An antibody Fv against a MutS-like N-terminal domain

The target was the DNA mismatch repair protein MutS-like N-terminal domain-containing protein from Phycisphaerales bacterium.

Target sequence: MSNQVESVVDRLEALKREQGGAVLLFRLGDFYESFGTDALVVSQVCHVGRCSRPRVGWLAGIPYHRLDESVRRLQQAGYRVAVCQQETNEAGERVERWKSY

Starting antibody, heavy and light chains, each numbered sequentially from its first residue: VH: EVQLVESGGGLVQPKGSLKLSCATSGFTLDPYYMHWVRQAPGKDLEWVARIDKDGDTIATYYAASVKDRITISRDDSQSMLYLEMNSLRSEDTAMYYCVRKHLLVPRSSMDFWGQGTTLTVSS VL: EIQMTQTTSSLSASLGDRVTISCRASQDIIDYLNWYQQQPDGAVKLLIYYADDLQSGVPSRFSGSGSGTDYSLTITNLEQEDIATYFCQQDLERPVTFGGGTKLEIK

The predicted pose of the binder on its target:
Amino acid sequence: MSNQVESVVDRLEALKREQGGAVLLFRLGDFYESFGTDALVVSQVCHVGRCSRPRVGWLAGIPYHRLDESVRRLQQAGYRVAVCQQETNEAGERVERWKSY
Amino acid sequence: EVQLVESGGGLVQPKGSLKLSCATSGFTLDPYYMHWVRQAPGKDLEWVARIDKDGDTIATYYAASVKDRITISRDDSQSMLYLEMNSLRSEDTAMYYCVRKHLLVPRSSMDFWGQGTTLTVSS
Amino acid sequence: EIQMTQTTSSLSASLGDRVTISCRASQDIIDYLNWYQQQPDGAVKLLIYYADDLQSGVPSRFSGSGSGTDYSLTITNLEQEDIATYFCQQDLERPVTFGGGTKLEIK
């Protein structure tokens, strides 16, 4: 079982390339979370607070019900957005599901 | 000062119905997520239901154990949260807490709890 | 759903002591871990959120630590008002779930 936050951060460069340099949002709890440079962008553009953690750097979360508004704000500021949710497939395995905006 | 005061608990017979209330003060309900959490005697805390609201957006979620028997609702103009419970069972016997969840910043969670109201379902 | 385990159900300590209460999740919960204090009369308050962030108004003698599946609540300079039951809770996925609690008594 992988640590979703640590796994995302360890892979962030590759994920950014796969998603064309988009701002990446990850569904965790009641938030869509962003990391590193994306967190600074999300904090500024969407007016959400940010914090820092030793192993992951900057974090900024969007309350889940505000996703559509927040994506529109990010797009208006010139950013593309990709959203990931981790789901459990039919075999009980955790898989990532991506949606581009 | 933030306050949450539950009422409406009592003794009911199996398959009966009851409506719990939570009067809130010291904050406006919108845009807070509001919850009911219960604790059966000598047992763990168990989340029961939540109602998330931000302006016109409303979503409700229920624990599997109570789905289809329970309805959460809120009246923001009167600062009230409700839990209507039907088809009551002995396992619904518990202290019921009204709970506020703050999401804005930093990453707070269930930051204020009421004192609770007791529901007893006779066996 | 994610199960939370507090293996120590009861703990006795002296005033002024340092105590540590443990909590283990059935899977990595990525610091989405909160700690609550439940008084003997049933009143509940939030102590720690997001593993180690101290809730406003909570004394600094309370602290949280841990990551992944293993988390701890530490209370230093134990005081009489700390007689309570302490619960951990995960907030990574619905339904949110709580540990079984650790009852702290002052001897």
């Amino acid at each position: 079982m992988s640590n979703q936050v640590e796994s995302v951060v360890d892979r962030l460069e590759a994920l950014k390339r796969e998603q064309g340099g988009a701002v990446l949002l990850f569904r965790l709890g009641d938030f869509y979370e962003s990391f590193g440079t994306d967190a600074l962008v999300v904090s500024q553009v969407c007016h959400v607070g940010r914090c820092s953690r030793p192993r992951v750097g900057w974090l900024a979360g969007i309350p889940y019900h505000r996703l559509d508004e927040s994506v529109r704000r990010l797009q208006q500021a010139g950013y593309r957005v990709a959203v990931c949710q981790q789901e459990t497939n039919e075999a009980g395995e955790r898989v990532e599901r991506w949606k581009s905006y | 000062e933030v306050q949450l005061v539950e009422s409406g608990g009592g003794l009911v017979q199996p398959k009966g119905s009851l409506k719990l209330s939570c009067a809130t003060s010291g904050f406006t309900l919108d845009p807070y997520y509001m919850h009911w959490v219960r604790q059966a005697p000598g047992k763990d805390l168990e989340w029961v239901a939540r109602i998330d609201k931000d302006g016109d957006t409303i979503a409700t979620y229920y624990a599997a154990s109570v789905k289809d028997r329970i309805t959460i609702s809120r009246d923001d103009s009167q600062s009230m949260l409700y839990l209507e419970m039907n088809s009551l069972r002995s396992e619904d016997t518990a202290m019921y807490y009204c709970v506020r969840k703050h999401l804005l910043v930093p990453r707070s969670s269930m930051d204020f709890w009421g004192q609770g109201t007791t529901l007893t379902v006779s066996s | 759903e994610i199960q939370m385990t507090q293996t120590t159900s009861s703990l006795s300590a002296s005033l002024g002591d340092r105590v540590t209460i443990s909590c283990r999740a059935s899977q990595d919960i990525i610091d989405y871990l909160n700690w609550y204090q439940q008084q003997p009369d049933g009143a509940v308050k939030l102590l720690i959120y997001y593993a180690d962030d101290l809730q406003s108004g909570v004394p600094s003698r309370f602290s949280g630590s841990g990551s992944g599946t293993d988390y701890s609540l530490t209370i230093t300079n134990l005081e009489q008002e700390d007689i309570a039951t302490y619960f951990c809770q995960q907030d990574l996925e619905r339904p949110v779930t709580f540990g079984g609690g650790t009852k702290l008594e002052i001897k």

The structures and binding outcomes described here were all computed by a model, and none was measured in a laboratory.

Mutant 1. The mutation was light I30Y, in CDR-L1. So here's the deal with the I30Y mutant: it was predicted to bind the target better, and it became the incumbent. I30 had made only slight contact with target L28. Y30 reached target Q4, V5, V8, L28 and Q86, and hydrogen-bonded to Q86. A larger aromatic side chain with a polar hydroxyl probably suited this mixed surface. The antibody also settled a little differently, so heavy L104 gained P63 and R66 while heavy Y33 lost H65.

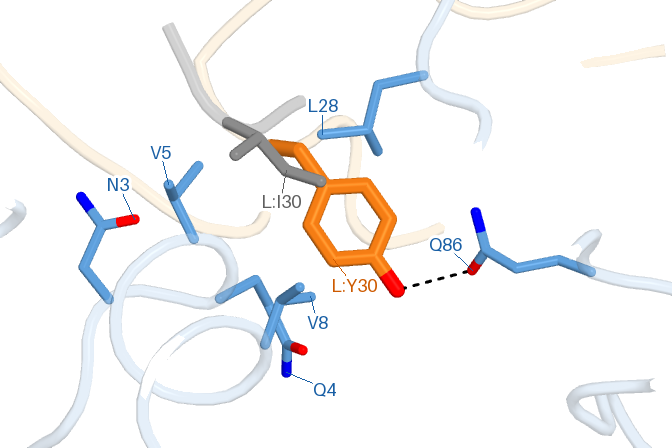
Close-up of light I30Y with target residues Q4, V5, V8, L28 and Q86; the old side chain is gray, the new one orange and the target blue. Here and below, any dashes link polar atoms that lie close in one sampled model; the text follows the consensus of the predictions, so the two can differ.

Mutant 2. Light D28Y changed another CDR-L1 residue. Per the model, binding after D28Y moved downward relative to the incumbent, which stayed in place. D28 had touched target Q4 and hydrogen-bonded to it; Y28 kept the touch but not the hydrogen bond. Losing that polar interaction may explain the result. Nearby, light Y30 gave up its packing against Q86, although heavy Y33 regained H65.

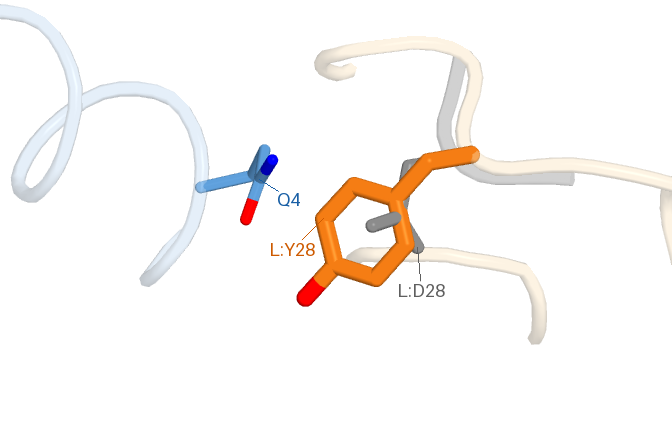
Close-up of light D28Y beside target residue Q4.

Mutant 3. Three mutations fell in CDR-H3, L104V + P106L + R107P on the heavy chain, and one in CDR-L2, light D52F. The predicted effect of the four on binding was strongly negative, and the incumbent stayed. Heavy R107 had formed a salt bridge with target E33, and light D52 one with target R53; P107 and F52 made neither. V104 also lost P63 and R66, while L106 spread over more of the target, adding E33, L59 and A60. The lost charge pairs may have cost more than L106 gained, but the mutations were not separated.

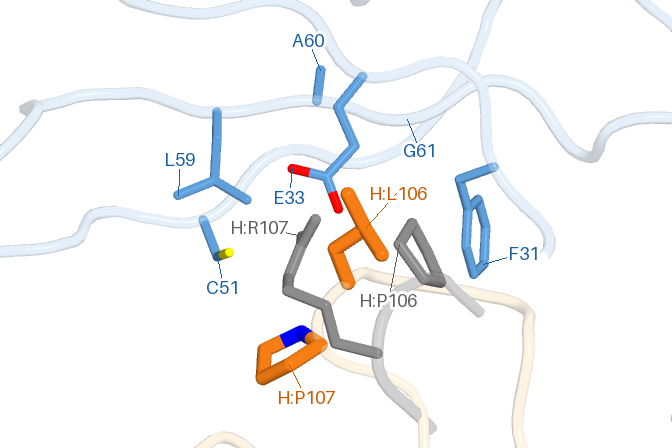
Close-up of heavy P106L and R107P with target residues F31, E33, C51, L59, A60 and G61.

Mutant 4. Heavy P106W in CDR-H3 was combined with light Y30H in CDR-L1 and light D91S + E93D in CDR-L3. Given these mutations, the model expected much diminished binding, and the incumbent was kept. In the incumbent, heavy P106 lay against target F31 and G61, light Y30 covered its patch around L28 and Q86, light D91 sat near G29, and light E93 paired with R94. The mutant's interface could not be placed reliably, so its contacts offer no explanation.

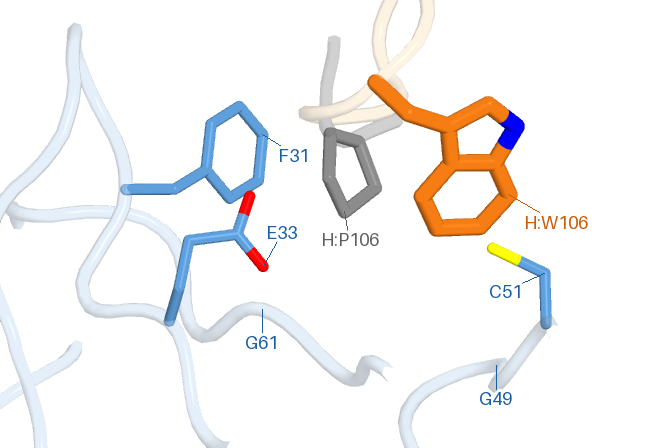
Close-up of heavy P106W, laid onto the earlier design's pose, with target residues F31, E33, G49, C51 and G61.

Mutant 5. Heavy R107K in CDR-H3 was joined by light Y30D in CDR-L1 and light D53I in CDR-L2. Predicted binding of the antibody to the target dropped sharply, leaving the incumbent unchanged. K107 kept the salt bridge with target E33 and added contact with F31. On the light chain, D30 retained only V5 from Y30's patch, and I53 lost D53's salt bridge with target R53. The light-chain losses are the likelier cause, since a small acid cannot replace an aromatic surface and isoleucine carries no charge, but the two were not tested apart.

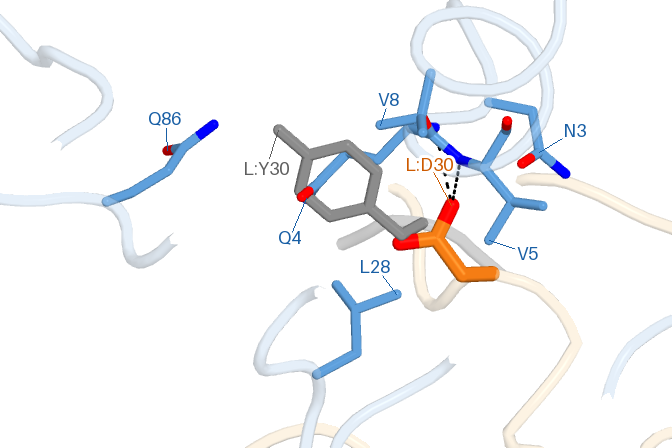
Close-up of light Y30D with target residues Q4, V5, V8, L28 and Q86.

Mutant 6. Heavy L104R + R107P in CDR-H3 came with light Y32Q in CDR-L1 and light Y50E in CDR-L2. Judged against the incumbent, this set was predicted to confer improved binding, and the mutant became the new incumbent. Light E50 formed a salt bridge with target R53, where Y50 had only packed against it. Q32 kept L28 but lost Y32's hydrogen bond to E33. R104 found no lasting partner, and P107 gave up the E33 salt bridge for a slight touch on R53. The new pairing of opposite charges at E50 may have helped, though the gain belongs to the set as a whole.

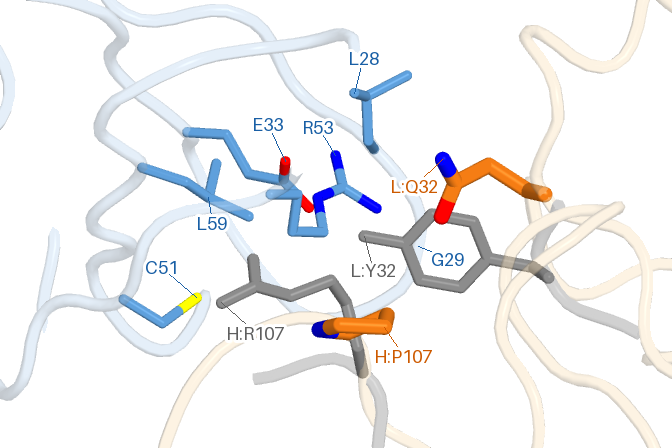
Close-up of light Y32Q and heavy R107P with target residues L28, E33, C51, R53 and L59.

Mutant 7. Heavy L103P in CDR-H3 was combined with light D31E in CDR-L1 and light D52W in CDR-L2. So here's the deal with this triple mutant: it was predicted to bind the target better, and it took over as incumbent. Light D31 and D52 had both formed salt bridges with target R55. E31 instead lay against S7, its side chain hydrogen-bonding to the backbone of V8, while W52 covered S7, R55 and V56. Heavy P103 kept only a light touch on F31. The broad aromatic surface of W52 and the longer reach of E31 may have repaid the lost salt bridges, but their shares are unknown.

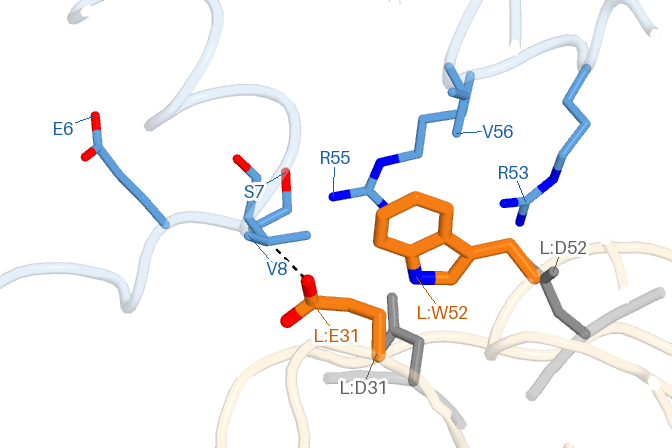
Close-up of light D52W and D31E with target residues S7, V8, R53, R55 and V56.

Mutant 8. Heavy R104P in CDR-H3 was tried with light W52D in CDR-L2 and light E93S in CDR-L3. Per the model, binding after these mutations moved far downward relative to the incumbent, which was retained. Light D52 recovered a salt bridge with target R55 but lost W52's contacts with S7 and V56. S93 lost E93's salt bridge with target R94. Heavy R104 had sat near the like-charged R66, and P104 merely brushed F31. Losing aromatic surface and a charge pair together could account for the drop, though neither was isolated.

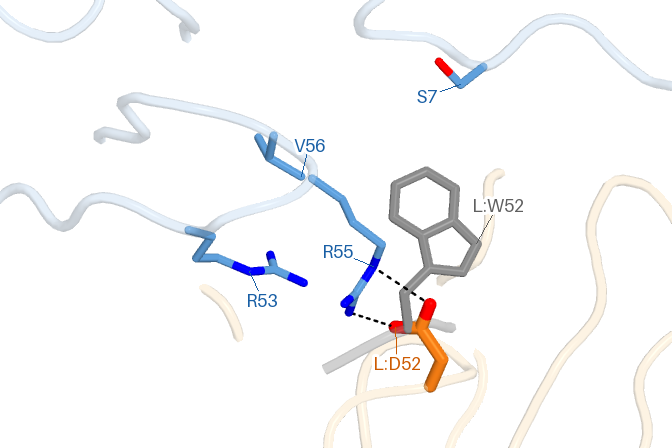
Close-up of light W52D with target residues S7, R53, R55 and V56.

Mutant 9. Heavy D54N in CDR-H2 and S108A in CDR-H3 were combined with light Y30L in CDR-L1 and L92F in CDR-L3. The predicted effect on binding was strongly negative, so the incumbent stood. Y30 now spanned target V8, F26, L28, Q86 and E96, with a hydrogen bond to E96; L30 kept only L28. Heavy N54 held H65 but lost D54's salt bridge with R66. A108 still met F31, and F92 added Q86 to L92's contacts. The smaller, nonpolar L30 and the uncharged N54 are both plausible causes.

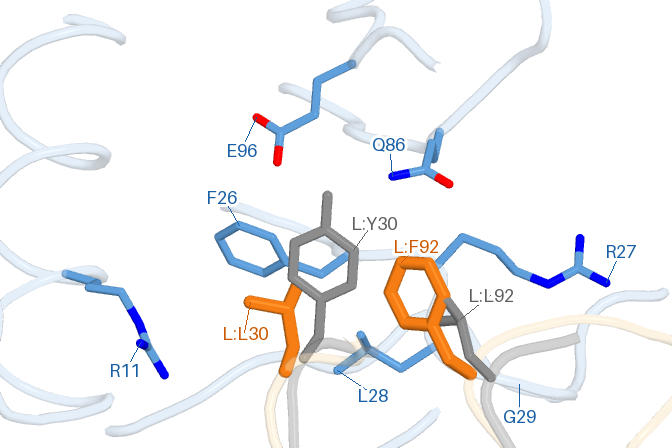
Close-up of light Y30L and L92F with target residues F26, L28, G29, Q86 and E96.

Mutant 10. Light Y30M was made alone, in CDR-L1. Given Y30M, the model expected much diminished binding, and the incumbent remained. M30 kept target L28 and Q86 but lost V8, F26 and E96, along with the hydrogen bond to E96. Methionine is nonpolar and lacks an aromatic ring, which probably made it a poor substitute here. Light E31 also lost its contacts with S7 and V8, so the damage extended to its neighbor.

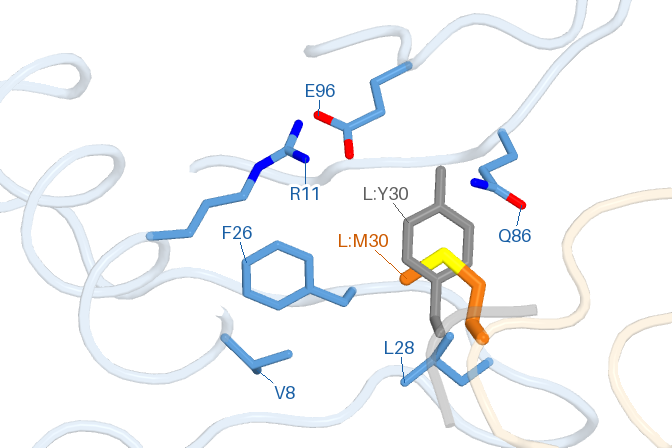
Close-up of light Y30M with target residues V8, F26, L28, Q86 and E96.

Mutant 11. Three CDR-L2 mutations were made together: light E50Y + W52D + Q55E. Predicted binding of the antibody to the target dropped, and the incumbent was unchanged. Y50 still touched target R53 and gained a hydrogen bond to E33, but lost E50's salt bridge and backbone hydrogen bond with R53. D52 formed salt bridges with R53 and R55 in place of W52's contacts with S7, R55 and V56. Neither Q55 nor E55 held the target. The new charge pairs apparently did not repay the lost tryptophan surface and E50 pairing.

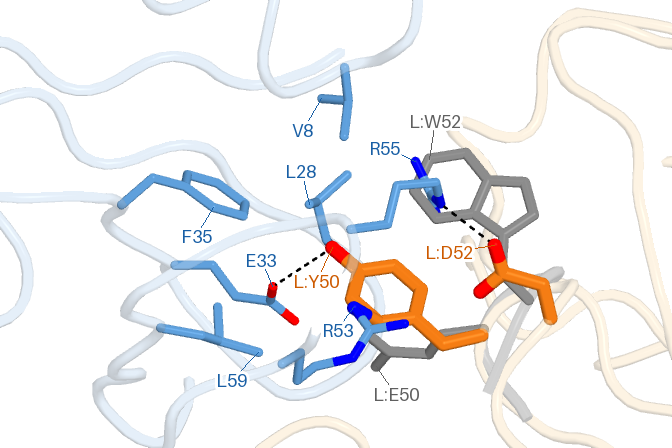
Close-up of light E50Y and W52D with target residues E33, R53, R55 and L59.

Mutant 12. Light E31D was a single CDR-L1 mutation. Judged against the incumbent, E31D was predicted to confer far weaker binding, so the incumbent stayed. Charge was preserved, but D31 made no lasting contact where E31 had met target S7 and hydrogen-bonded to the backbone of V8. Aspartate's shorter side chain probably fell short. Light Y30 also lost V8, F26 and E96.

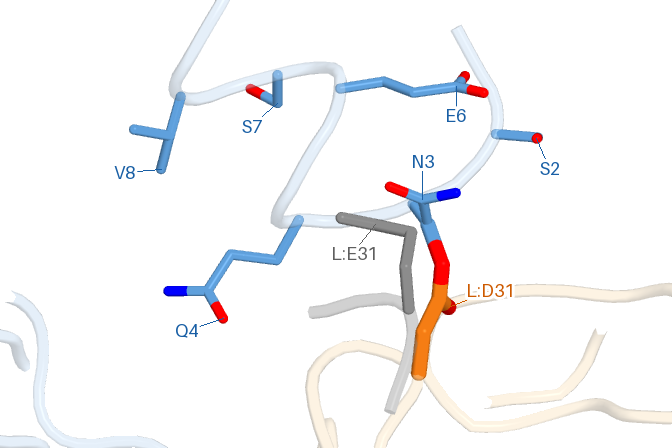
Close-up of light E31D with target residues E6, S7 and V8.

Mutant 13. Heavy Y33F in CDR-H1 and V105G in CDR-H3 were combined with light E31D in CDR-L1. So here's the deal with this triple mutant: it was predicted to bind the target much worse, and the incumbent was kept. D31 again lost E31's contacts with S7 and V8, which probably contributed, since E31D alone had been costly. Heavy F33 kept target D30 but exchanged Y64 for H65, and G105 lost V105's contact with G49. What those two heavy-chain mutations added cannot be told.

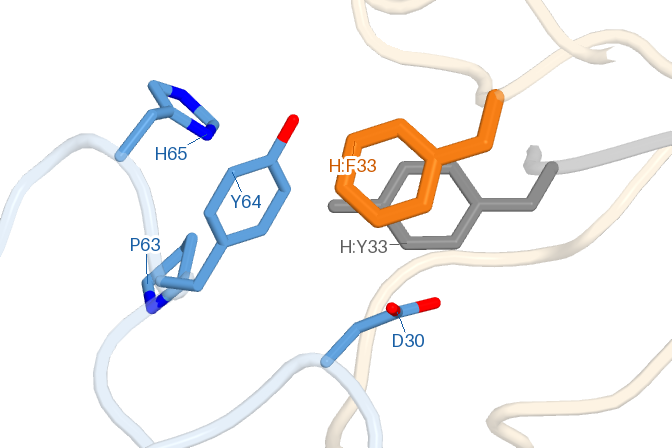
Close-up of heavy Y33F with target residues D30, P63, Y64 and H65.

Mutant 14. Light Q27V + Y30F in CDR-L1 were combined with light L92M in CDR-L3. Per the model, binding after these mutations moved downward relative to the incumbent, which stayed. F30 kept target V8, F26, L28 and Q86 and added R11, but lost E96 and the hydrogen bond to it. M92 gained Q86 and kept its backbone hydrogen bond with G29, while V27 lay against R94. The missing tyrosine hydroxyl is one plausible reason. Light E31 also turned from S7 and V8 to a salt bridge with R55.

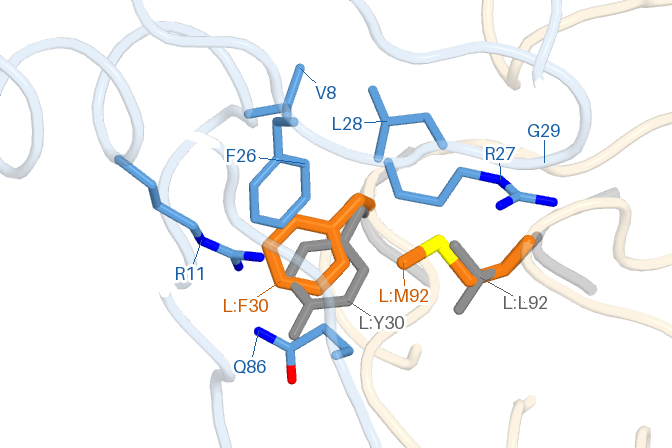
Close-up of light Y30F and L92M with target residues V8, R11, F26, L28, G29 and Q86.

Mutant 15. Heavy A59S in CDR-H2 and P106L in CDR-H3 were combined with light D53E in CDR-L2 and E93D in CDR-L3. The predicted effect on binding was strongly negative, and the incumbent held. Heavy L106 kept target E33 and L59 and gained a backbone hydrogen bond to R53, but lost F31, A60 and G61. Light E53 touched R53 without D53's salt bridge, whereas D93 preserved the one with R94. S59, like A59, only grazed Y64. The lost P106 contacts and D53 charge pair may both have mattered.

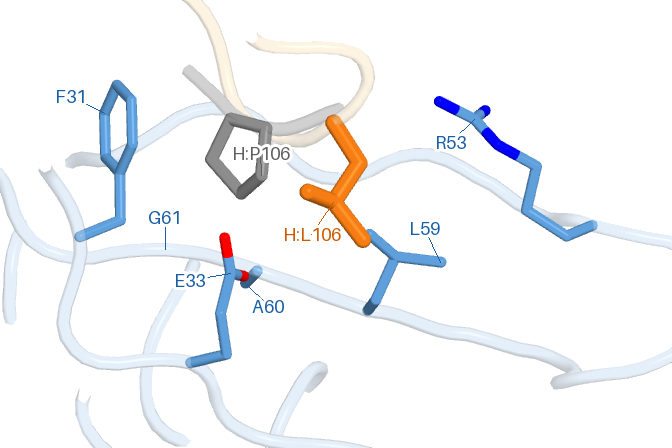
Close-up of heavy P106L with target residues F31, E33, R53, L59, A60 and G61.

Mutant 16. Heavy R50S was a single CDR-H2 mutation. Given R50S, the model expected diminished binding, and the incumbent was retained. R50 had formed a salt bridge with target D30; S50, short and uncharged, made no lasting contact. Light R94 moved into a salt bridge with D30, but that apparently did not make up for the loss.

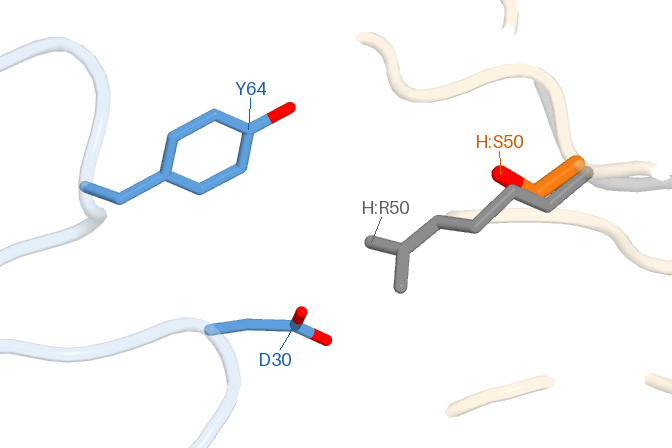
Close-up of heavy R50S with target residues D30 and Y64.

Mutant 17. Heavy V105W in CDR-H3 was combined with light D53Q in CDR-L2 and E93G in CDR-L3. Predicted binding of the antibody to the target dropped sharply, and the incumbent was unchanged. W105 expanded V105's contact with target G49 to include F31, E33, C51, L59, A60 and G61, but heavy P106 lost F31, E33 and L59. Light Q53 kept a hydrogen bond to R53 without the salt bridge, and G93 lost R94. Much of the tryptophan's gain may simply have displaced P106, while two charge pairs disappeared.

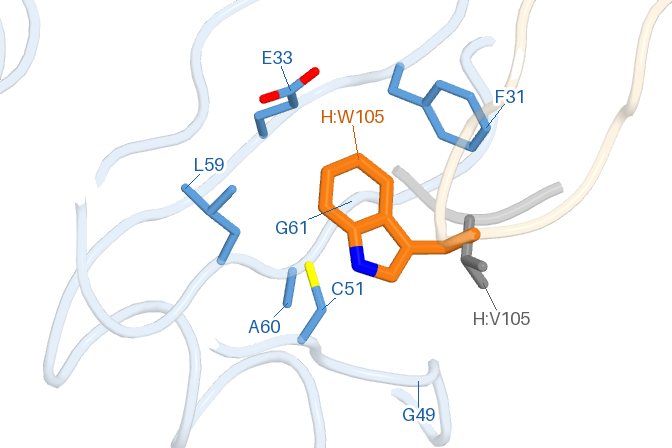
Close-up of heavy V105W with target residues F31, E33, G49, C51, L59, A60 and G61.

The overall best was therefore mutant 7, predicted to bind far better than the starting antibody. It carried light I30Y, the four mutations of mutant 6, and its own heavy L103P + light D31E + D52W.

Final heavy and light chains: VH: EVQLVESGGGLVQPKGSLKLSCATSGFTLDPYYMHWVRQAPGKDLEWVARIDKDGDTIATYYAASVKDRITISRDDSQSMLYLEMNSLRSEDTAMYYCVRKHPRVPPSSMDFWGQGTTLTVSS VL: EIQMTQTTSSLSASLGDRVTISCRASQDIYEQLNWYQQQPDGAVKLLIYEAWDLQSGVPSRFSGSGSGTDYSLTITNLEQEDIATYFCQQDLERPVTFGGGTKLEIK

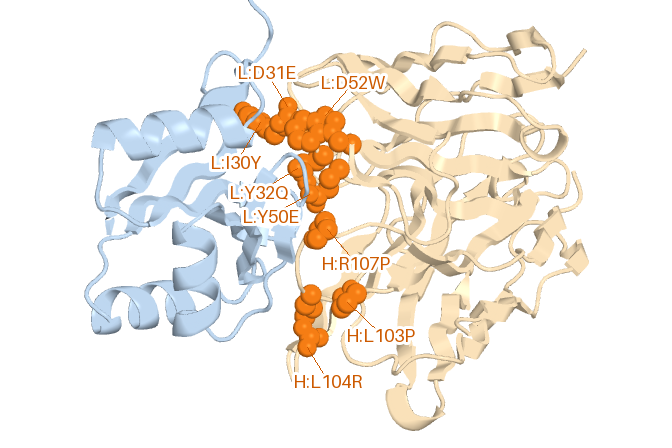
The whole final complex, with the target pale blue, the antibody pale orange and the side chains that differ from the start shown as orange spheres.

What this target wants from a binder

The predictions favor a tyrosine at light position 30, where an aromatic ring and a hydroxyl can serve the patch formed by target V8, F26, L28, Q86 and E96. Replacing it with methionine alone was costly, and histidine, aspartate, leucine and phenylalanine appeared only in losing combinations. Beside it, light 31 favored glutamate: shortening it to aspartate was costly even alone.

The target's arginines favor acidic partners. Light E50 and D53 both paired with R53, and light E93 with R94. Changes at these positions in the later mutants all accompanied losses, but always in combination, so their individual worth is unproven. Aspartate at 93 could still pair with R94. On the heavy chain, the evidence for R50 opposite target D30 is firmer, because serine alone weakened predicted binding.

Light 52 seems to favor tryptophan over S7, R55 and V56; returning to aspartate lost twice, each time with other changes. Heavy P106 suited the F31 and G61 surface, and its bulkier replacements appeared only in losing sets. By contrast, heavy R107's salt bridge with E33 was dispensable in at least one improved combination.

The predictions advise against trading matched charges for neutral side chains, shortening a side chain that just reaches its partner, or judging a mutation by its new contacts alone. Heavy V105W and P106L both gained contacts within mutants that lost overall.